The surface that this binder covered, on a thioredoxin from Oxalobacteraceae, was built mostly from loops, with a few helical residues alongside. It offered a tryptophan, several other nonpolar side chains and a stretch rich in aspartate and glutamate.

Target sequence: MSILTLQPNTRAQLAEWLSGDAWVIACLCAAWCDTCRAYRNAFDELAARHPDKRFVWIDIEDEADVVGDIDVENFPTLLIQRSDTVAFFGTVLPDAKLADRLIAAQAAKSDSEIRAEAVSSAERQGWQQDCNLRVRLSEVLG

Starting minibinder, 88 residues: SVSEEEKKEILEELKEKAEKVAFLLSEIIEGGNNSAAFIHRTGMNLWEFNRMIRKYDKQGALTPEQLAEYMKLYNIFYEILEEYAKKV

The predicted pose of the binder on its target:
Amino acid sequence: MSILTLQPNTRAQLAEWLSGDAWVIACLCAAWCDTCRAYRNAFDELAARHPDKRFVWIDIEDEADVVGDIDVENFPTLLIQRSDTVAFFGTVLPDAKLADRLIAAQAAKSDSEIRAEAVSSAERQGWQQDCNLRVRLSEVLG
Amino acid sequence: SVSEEEKKEILEELKEKAEKVAFLLSEIIEGGNNSAAFIHRTGMNLWEFNRMIRKYDKQGALTPEQLAEYMKLYNIFYEILEEYAKKV
Repeated sequence: MSILTLQPNTRAQLAEWLSGDAWVIACLCAAWCDTCRAYRNAFDELAARHPDKRFVWIDIEDEADVVGDIDVENFPTLLIQRSDTVAFFGTVLPDAKLADRLIAAQAAKSDSEIRAEAVSSAERQGWQQDCNLRVRLSEVLG
Repeated sequence: SVSEEEKKEILEELKEKAEKVAFLLSEIIEGGNNSAAFIHRTGMNLWEFNRMIRKYDKQGALTPEQLAEYMKLYNIFYEILEEYAKKV
């Protein structure tokens, strides 16, 4: 319930998570990436430690329709989103402790802080335009 | 909206990218280069190829036949890479 693999039959579940208030943590990876295969168990364990949050594993090749033109330069890439606001997008070390601290940093902020940061730079504004999973899912499910 | 000269340049760019992915795959299959780093490099080029096909189709630069041919080629490349990546 707190974690899924994105597939055509789970896209609606992810969209439902993003229409609510839960933090959504997405890991963008590829099946041909050895680092990704090694990281999957750590990501699952991280999800188990955060039952109040929602985790999704996204293979960029299998779900290219959803990923679209999101600029994934390396793996793993984390996308941390709540509702309509992308709080983080970037390549990270394949380390569950790092991911845990990133998540905690976002979750410690108020809604107003998160929204202010989302527009605080061209890079972060770009995340809202290019990496917003809620928007991308609506285009695919529409 | 895309000129005939722009379409020509786009098709040359797609051809060049496909040839690069094919070359990298041949190094894996025939050359035995199956290190994690080489698989990753090949995968990034494959991903770029997918992105280029989708971008240029969205711009209206590809006929339906061209899109089908490039997507077929992409799918062949993806299946090959995925199979060899599992062996590493």

The binder met this surface with its second and third helices. Its H40, M44, L81 and A85 gathered around target W32, while its W47 lay against target I60 and V67. All structures and binding effects described here were computed, and none was checked by experiment. In each round a script made one edit to the best binder so far, called the template.

Round 1 tried R51Y in helix 2, where the arginine lay against target D71 and formed a salt bridge with it. With R51Y introduced, predicted affinity fell. The variant could not be placed reliably on the target, but losing a positive charge opposite an aspartate was a plausible cause.

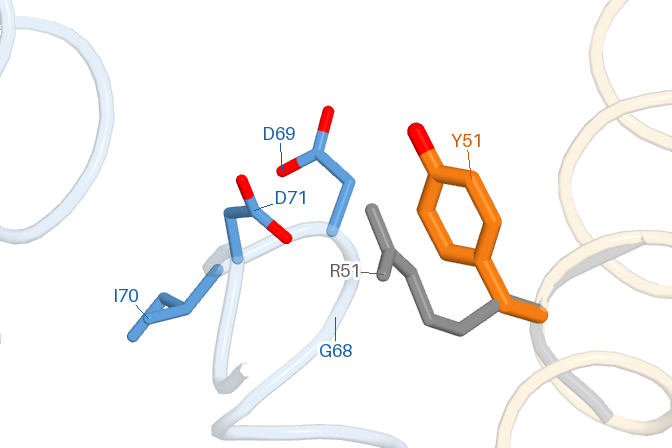
R51Y overlaid on the earlier design's pose, with the old side chain gray, the new one orange and target G68, D69, I70 and D71 blue. Here and below, any dashes link polar atoms that lie close in one sampled model; the discussion ignores those that don't recur across predictions.

Round 2 modified the binder through A36G, at a helix 2 alanine that only grazed target D34. Predicted affinity held about steady, and the template was unchanged. Glycine grazed the same residue, suggesting that the methyl group contributed little.

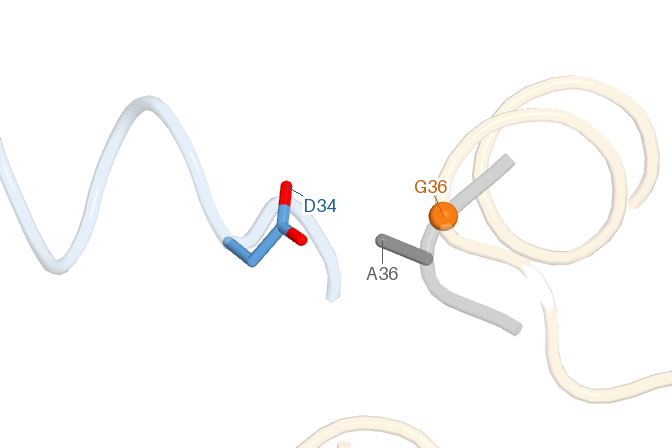
A36G beside target D34.

Round 3 made G43W in helix 2, where glycine had faint contact with target W32 and E61. Modelled binding under this edit was impaired. No dependable binding pose emerged, perhaps because the helix passed too close to the target to admit a large side chain.

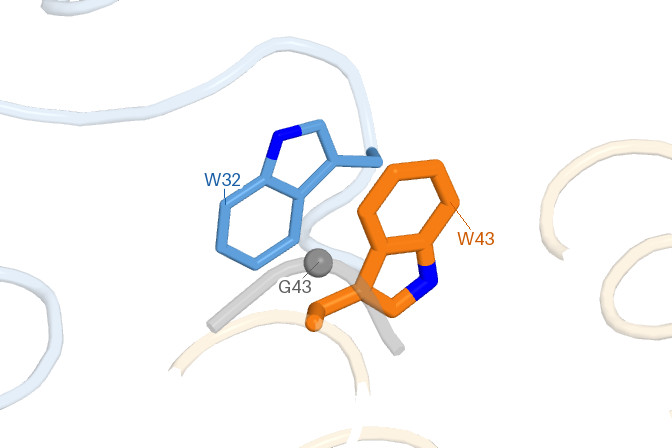
G43W beside target W32.

Round 4 tried R54V, replacing a helix 2 arginine that rested on target A64 and paired with target D65. Following this edit, the binder was expected to bind less tightly. Its placement was uncertain, though a short, uncharged valine could not have kept the salt bridge, which may explain the loss.

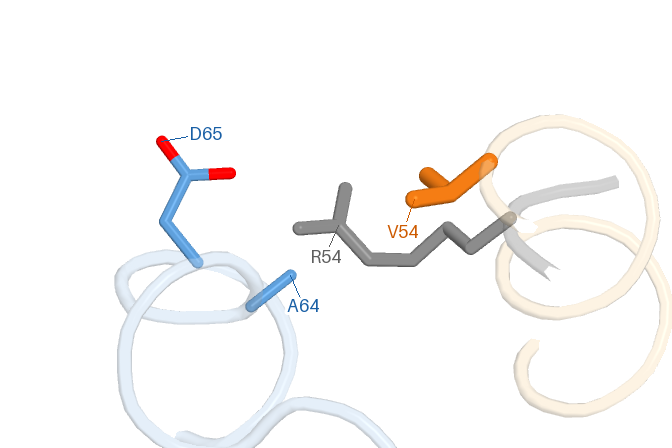
R54V near target A64 and D65.

Round 5 made A85Q in helix 3, where alanine sat against target W32. The prediction read: probably a worse binder. The new contacts could not be established, but glutamine may have been too large for a snug site beside the indole ring.

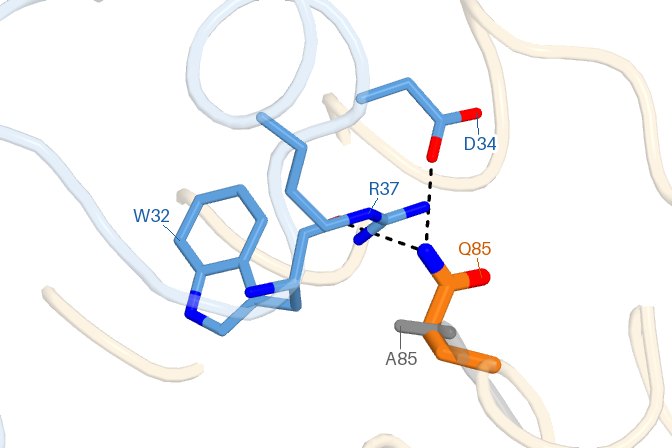
A85Q with target W32, D34 and R37.

Round 6 brought N50R, at a helix 2 asparagine that scarcely reached target A64. Relative to the template, predicted affinity was raised greatly, and the edit was carried forward. R50 formed a salt bridge with target D65, while binder R54 left target A64 and D65 to pair with D69, despite approaching the target's positive R136. The long, charged side chain probably let the helix engage more of the acidic stretch.

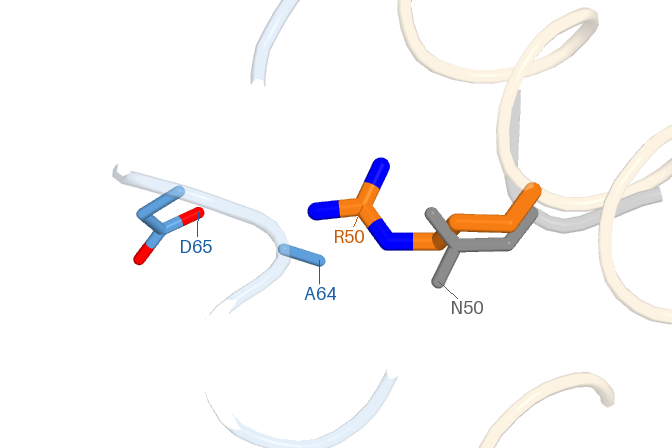
N50R with target A64 and D65.

Round 7 tried E82M in helix 3, where glutamate lay near the like charge of target D62. With methionine introduced, computed affinity rose, and this variant became the template. M82 settled against target A31 and W32, although binder I39 lost contact with that tryptophan and binder Y78 lost its hydrogen bond to target D62. Relief of repulsion and new nonpolar packing likely outweighed those losses.

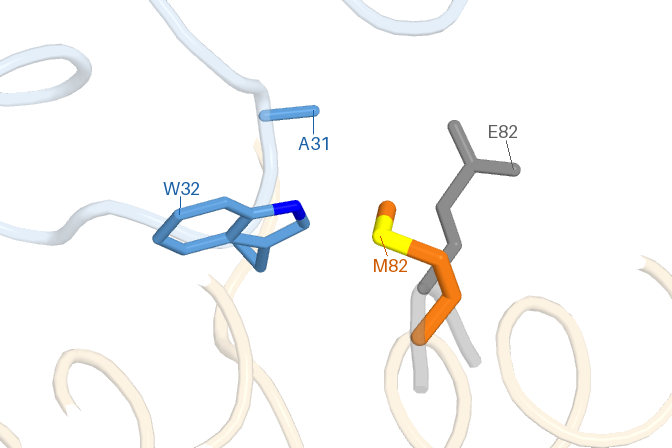
E82M with target A31 and W32.

Round 8 modified the binder through R50L, at an arginine that in the current template only brushed target E61 and A64. Predicted affinity fell sharply, so arginine stayed. The leucine variant had no reliable pose. Such light contacts did not explain so large a drop, but longer-range attraction to the acidic surface might have.

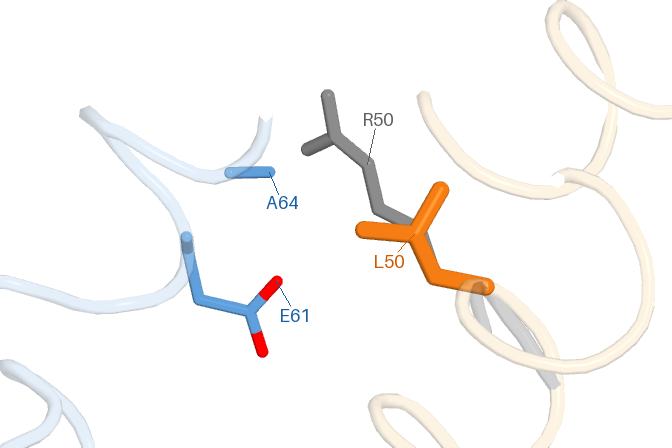
R50L overlaid on the earlier design's pose, near target E61 and A64.

Round 9 made Y74R in helix 3, where tyrosine hydrogen-bonded to target E61. Predicted binding under this edit was improved, and it joined the template. Binder R74 and R50 both now formed salt bridges with E61. That carboxylate seemed better matched by positive partners than by a neutral hydroxyl.

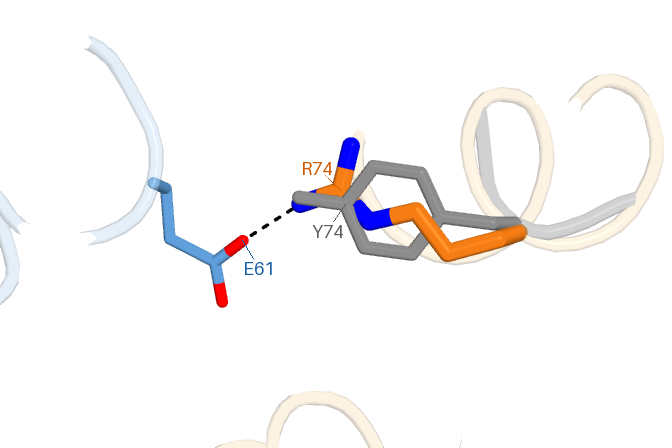
Y74R beside target E61.

Round 10 tried L81F, at a helix 3 leucine lying against target W32. Following this edit, the binder was predicted to bind less tightly, and leucine was retained. Phenylalanine still touched W32, and binder R50 and R51 gained contacts with target D65 and D71. However, binder A36 and H40 lost their packing against target D34 and C33, and R50 lost a hydrogen bond to the target E61 backbone. The larger ring may have nudged the binder out of its seat.

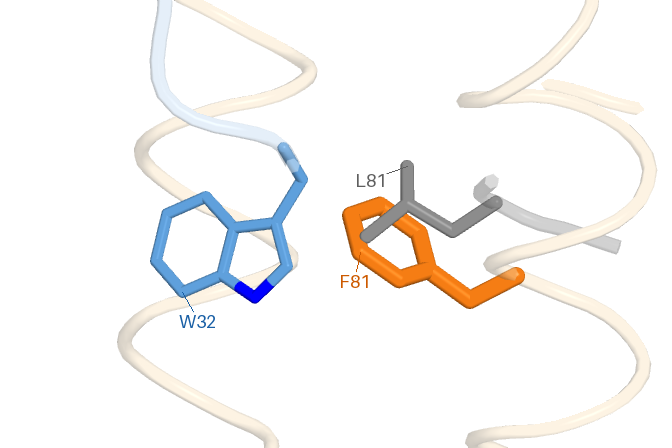
L81F beside target W32.

Round 11 made R50M. By now this arginine rested on target A64 and held target E61 through both a salt bridge and a backbone hydrogen bond. The computed verdict: probably a much worse binder. Methionine merely grazed A64, and binder R54 moved from target G68 and D69 back to D65. A long, flexible side chain without the charge was apparently not enough.

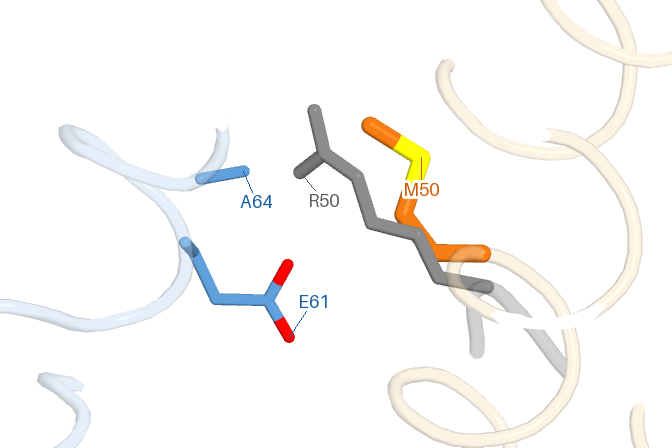
R50M with target E61 and A64.

Round 12 brought L67K, at a helix 3 position with no persistent target contact. Relative to the template, predicted affinity was raised, and the edit was kept. Lysine made no persistent contact either, so the contacts did not explain the gain. A more favorable overall charge toward the acidic target was one possibility.

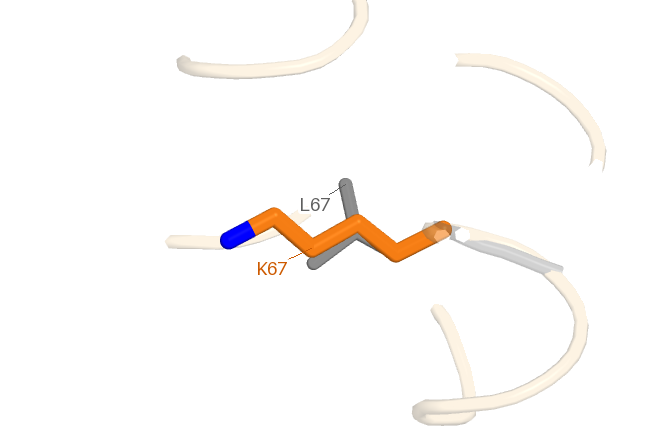
L67K, with no target residue close enough to be drawn.

Round 13 tried K58R in helix 2, where lysine formed a salt bridge with target D69. With arginine introduced, modelled affinity was about the same, and the template kept lysine. The salt bridge persisted, suggesting that either positive group could serve.

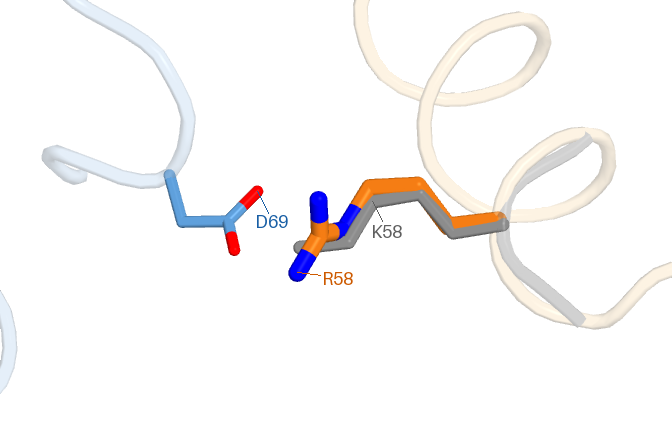
K58R beside target D69.

Round 14 modified the binder through R50P, replacing the arginine that engaged target E61 and A64. Predicted affinity fell steeply. Proline only brushed E61. Binder W47 lost its packing against target E61 and A64, and binder A36 against target D34, although binder R51 gained a hydrogen bond to the target D69 backbone. Besides removing the charge, proline may have distorted helix 2, since it lacks the amide hydrogen used in helical bonding.

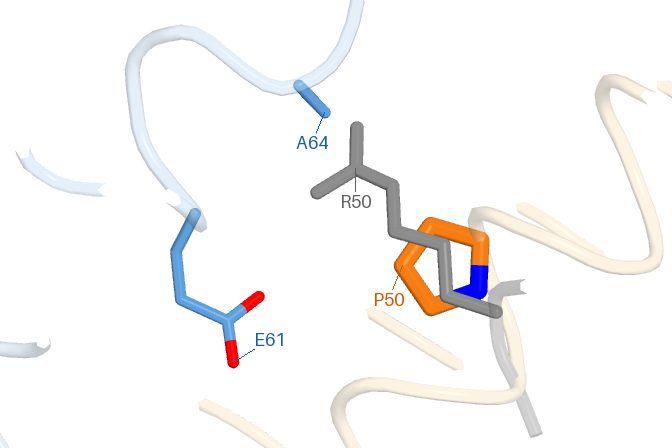
R50P with target E61 and A64.

Round 15 made R50N, exchanging that same partner of target E61 and A64 for the original asparagine. Computed binding under this edit was severely impaired. Asparagine hardly reached either residue, binder W47 lost its packing against both, and binder R54 returned from target D69 to A64 and D65. The reversal suggested that the later edits had not made the arginine dispensable.

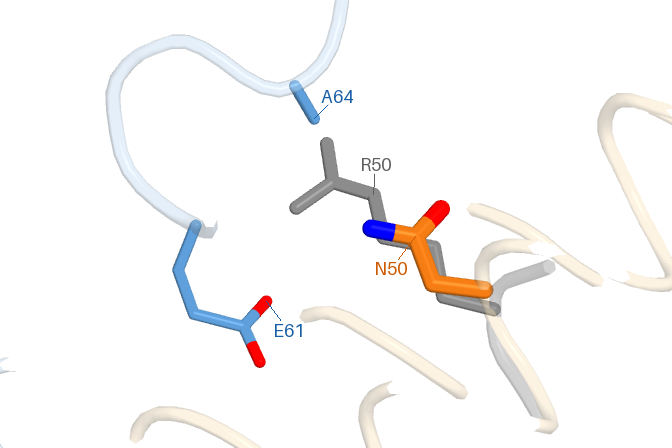
R50N with target E61 and A64.

Round 16 tried W47Y in helix 2, where tryptophan spread across target I60, E61, A64 and V67. Following this edit, the binder was expected to bind less tightly. Tyrosine touched target I60 and V72 and hydrogen-bonded to the backbone of I70 and V72, while binder R50 shifted its backbone hydrogen bond from target E61 to I60. The new polar bonds apparently did not repay the loss of the broad indole surface.

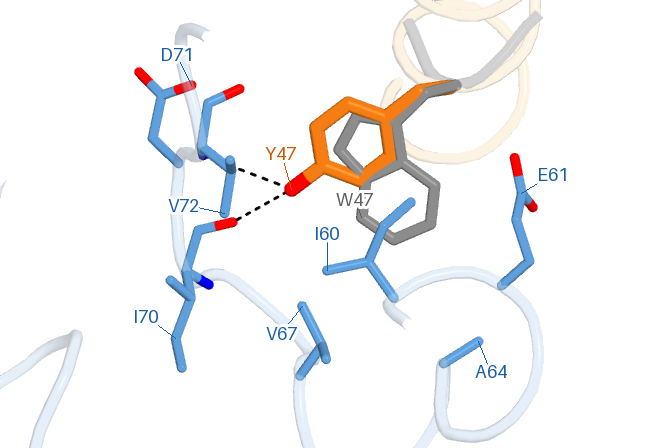
W47Y among target I60, E61, A64, V67, I70, D71 and V72.

Round 17 made G43M, at the helix 2 glycine that now just skimmed target W32. The prediction read: probably a far worse binder. Methionine packed against W32, but binder H40 lost its hydrogen bond to target N74, and binder A36 and W47 lost their packing against target D34 and A64. As with tryptophan at this position, added bulk likely wedged the surfaces apart.

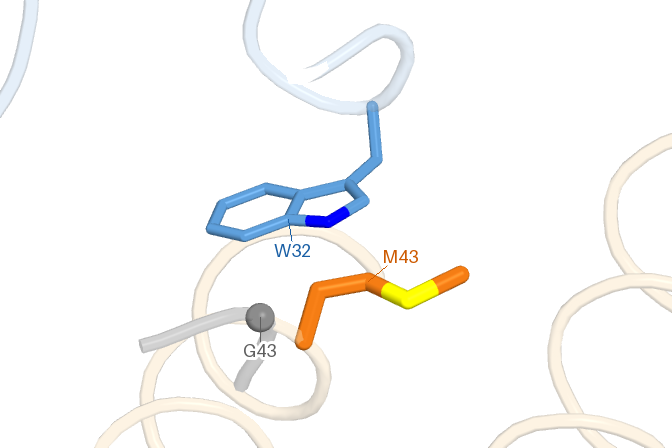
G43M beside target W32.

Round 18 brought R51Y to the updated template, where the arginine still lay against target D71 in a salt bridge. Relative to that template, predicted affinity was lowered greatly. Tyrosine kept the packing but not the ion pair, pointing to charge as the important feature.

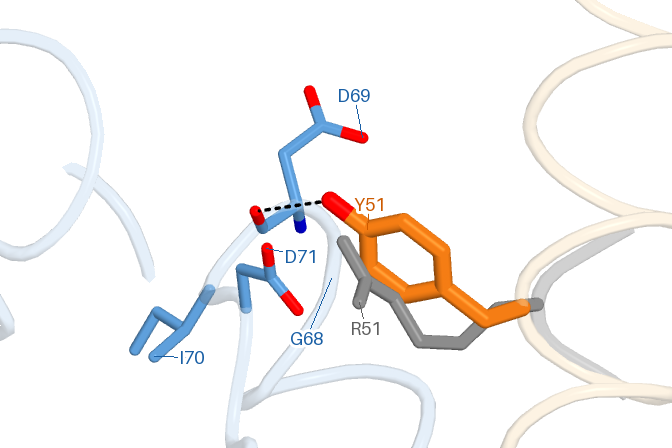
R51Y with target G68, D69, I70 and D71.

Round 19 tried A85Y, at the helix 3 alanine next to target W32. With tyrosine introduced, predicted affinity fell sharply. The ring touched target A31, W32 and R37, and the residue hydrogen-bonded to target D34, R37 and the A31 backbone. Meanwhile, binder W47 and R50 lost their hold on target E61. Together with the glutamine result, this suggested that a larger residue here cost more across the interface than it gained locally.

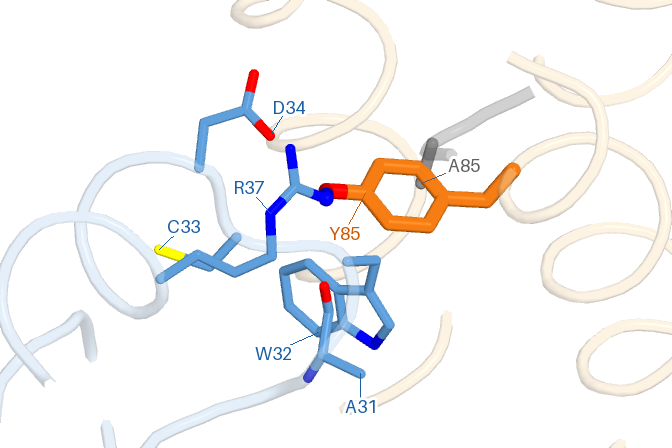
A85Y with target A31, W32, C33, D34 and R37.

The best design overall carried N50R, L67K, Y74R and E82M. It was predicted to bind far better than the starting design, and its interface was modelled with confidence.

Final sequence: SVSEEEKKEILEELKEKAEKVAFLLSEIIEGGNNSAAFIHRTGMNLWEFRRMIRKYDKQGALTPEQKAEYMKLRNIFYEILMEYAKKV

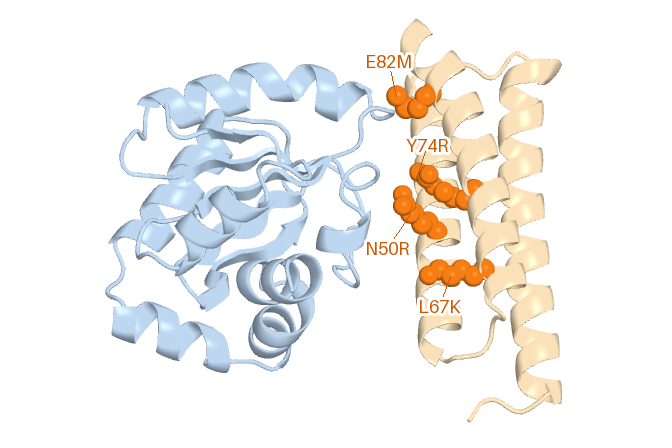
The final complex, with the target pale blue, the binder pale orange and the side chains that differ from the start as orange spheres.

The predictions favored a binder that combined close nonpolar packing with well-placed positive charge. Binder H40, M44, Y78, L81, M82 and A85 surrounded target W32, although the first three were never varied. At binder position 47, tryptophan suited the patch around target I60 and V67 better than tyrosine did.

Along the acidic stretch, the predictions favored arginine at binder positions 50 and 74 for target E61, at 51 for target D71, and at 54 for target D69, with either lysine or arginine at 58. Every neutral residue tried at 50 fared far worse. Away from the interface, lysine was preferred to leucine at binder position 67.

The changes to avoid, by these predictions, were removing those positive charges, placing glutamate at binder position 82 near target D62, and enlarging binder G43, L81 or A85 around target W32, even when the larger side chain made new contacts of its own.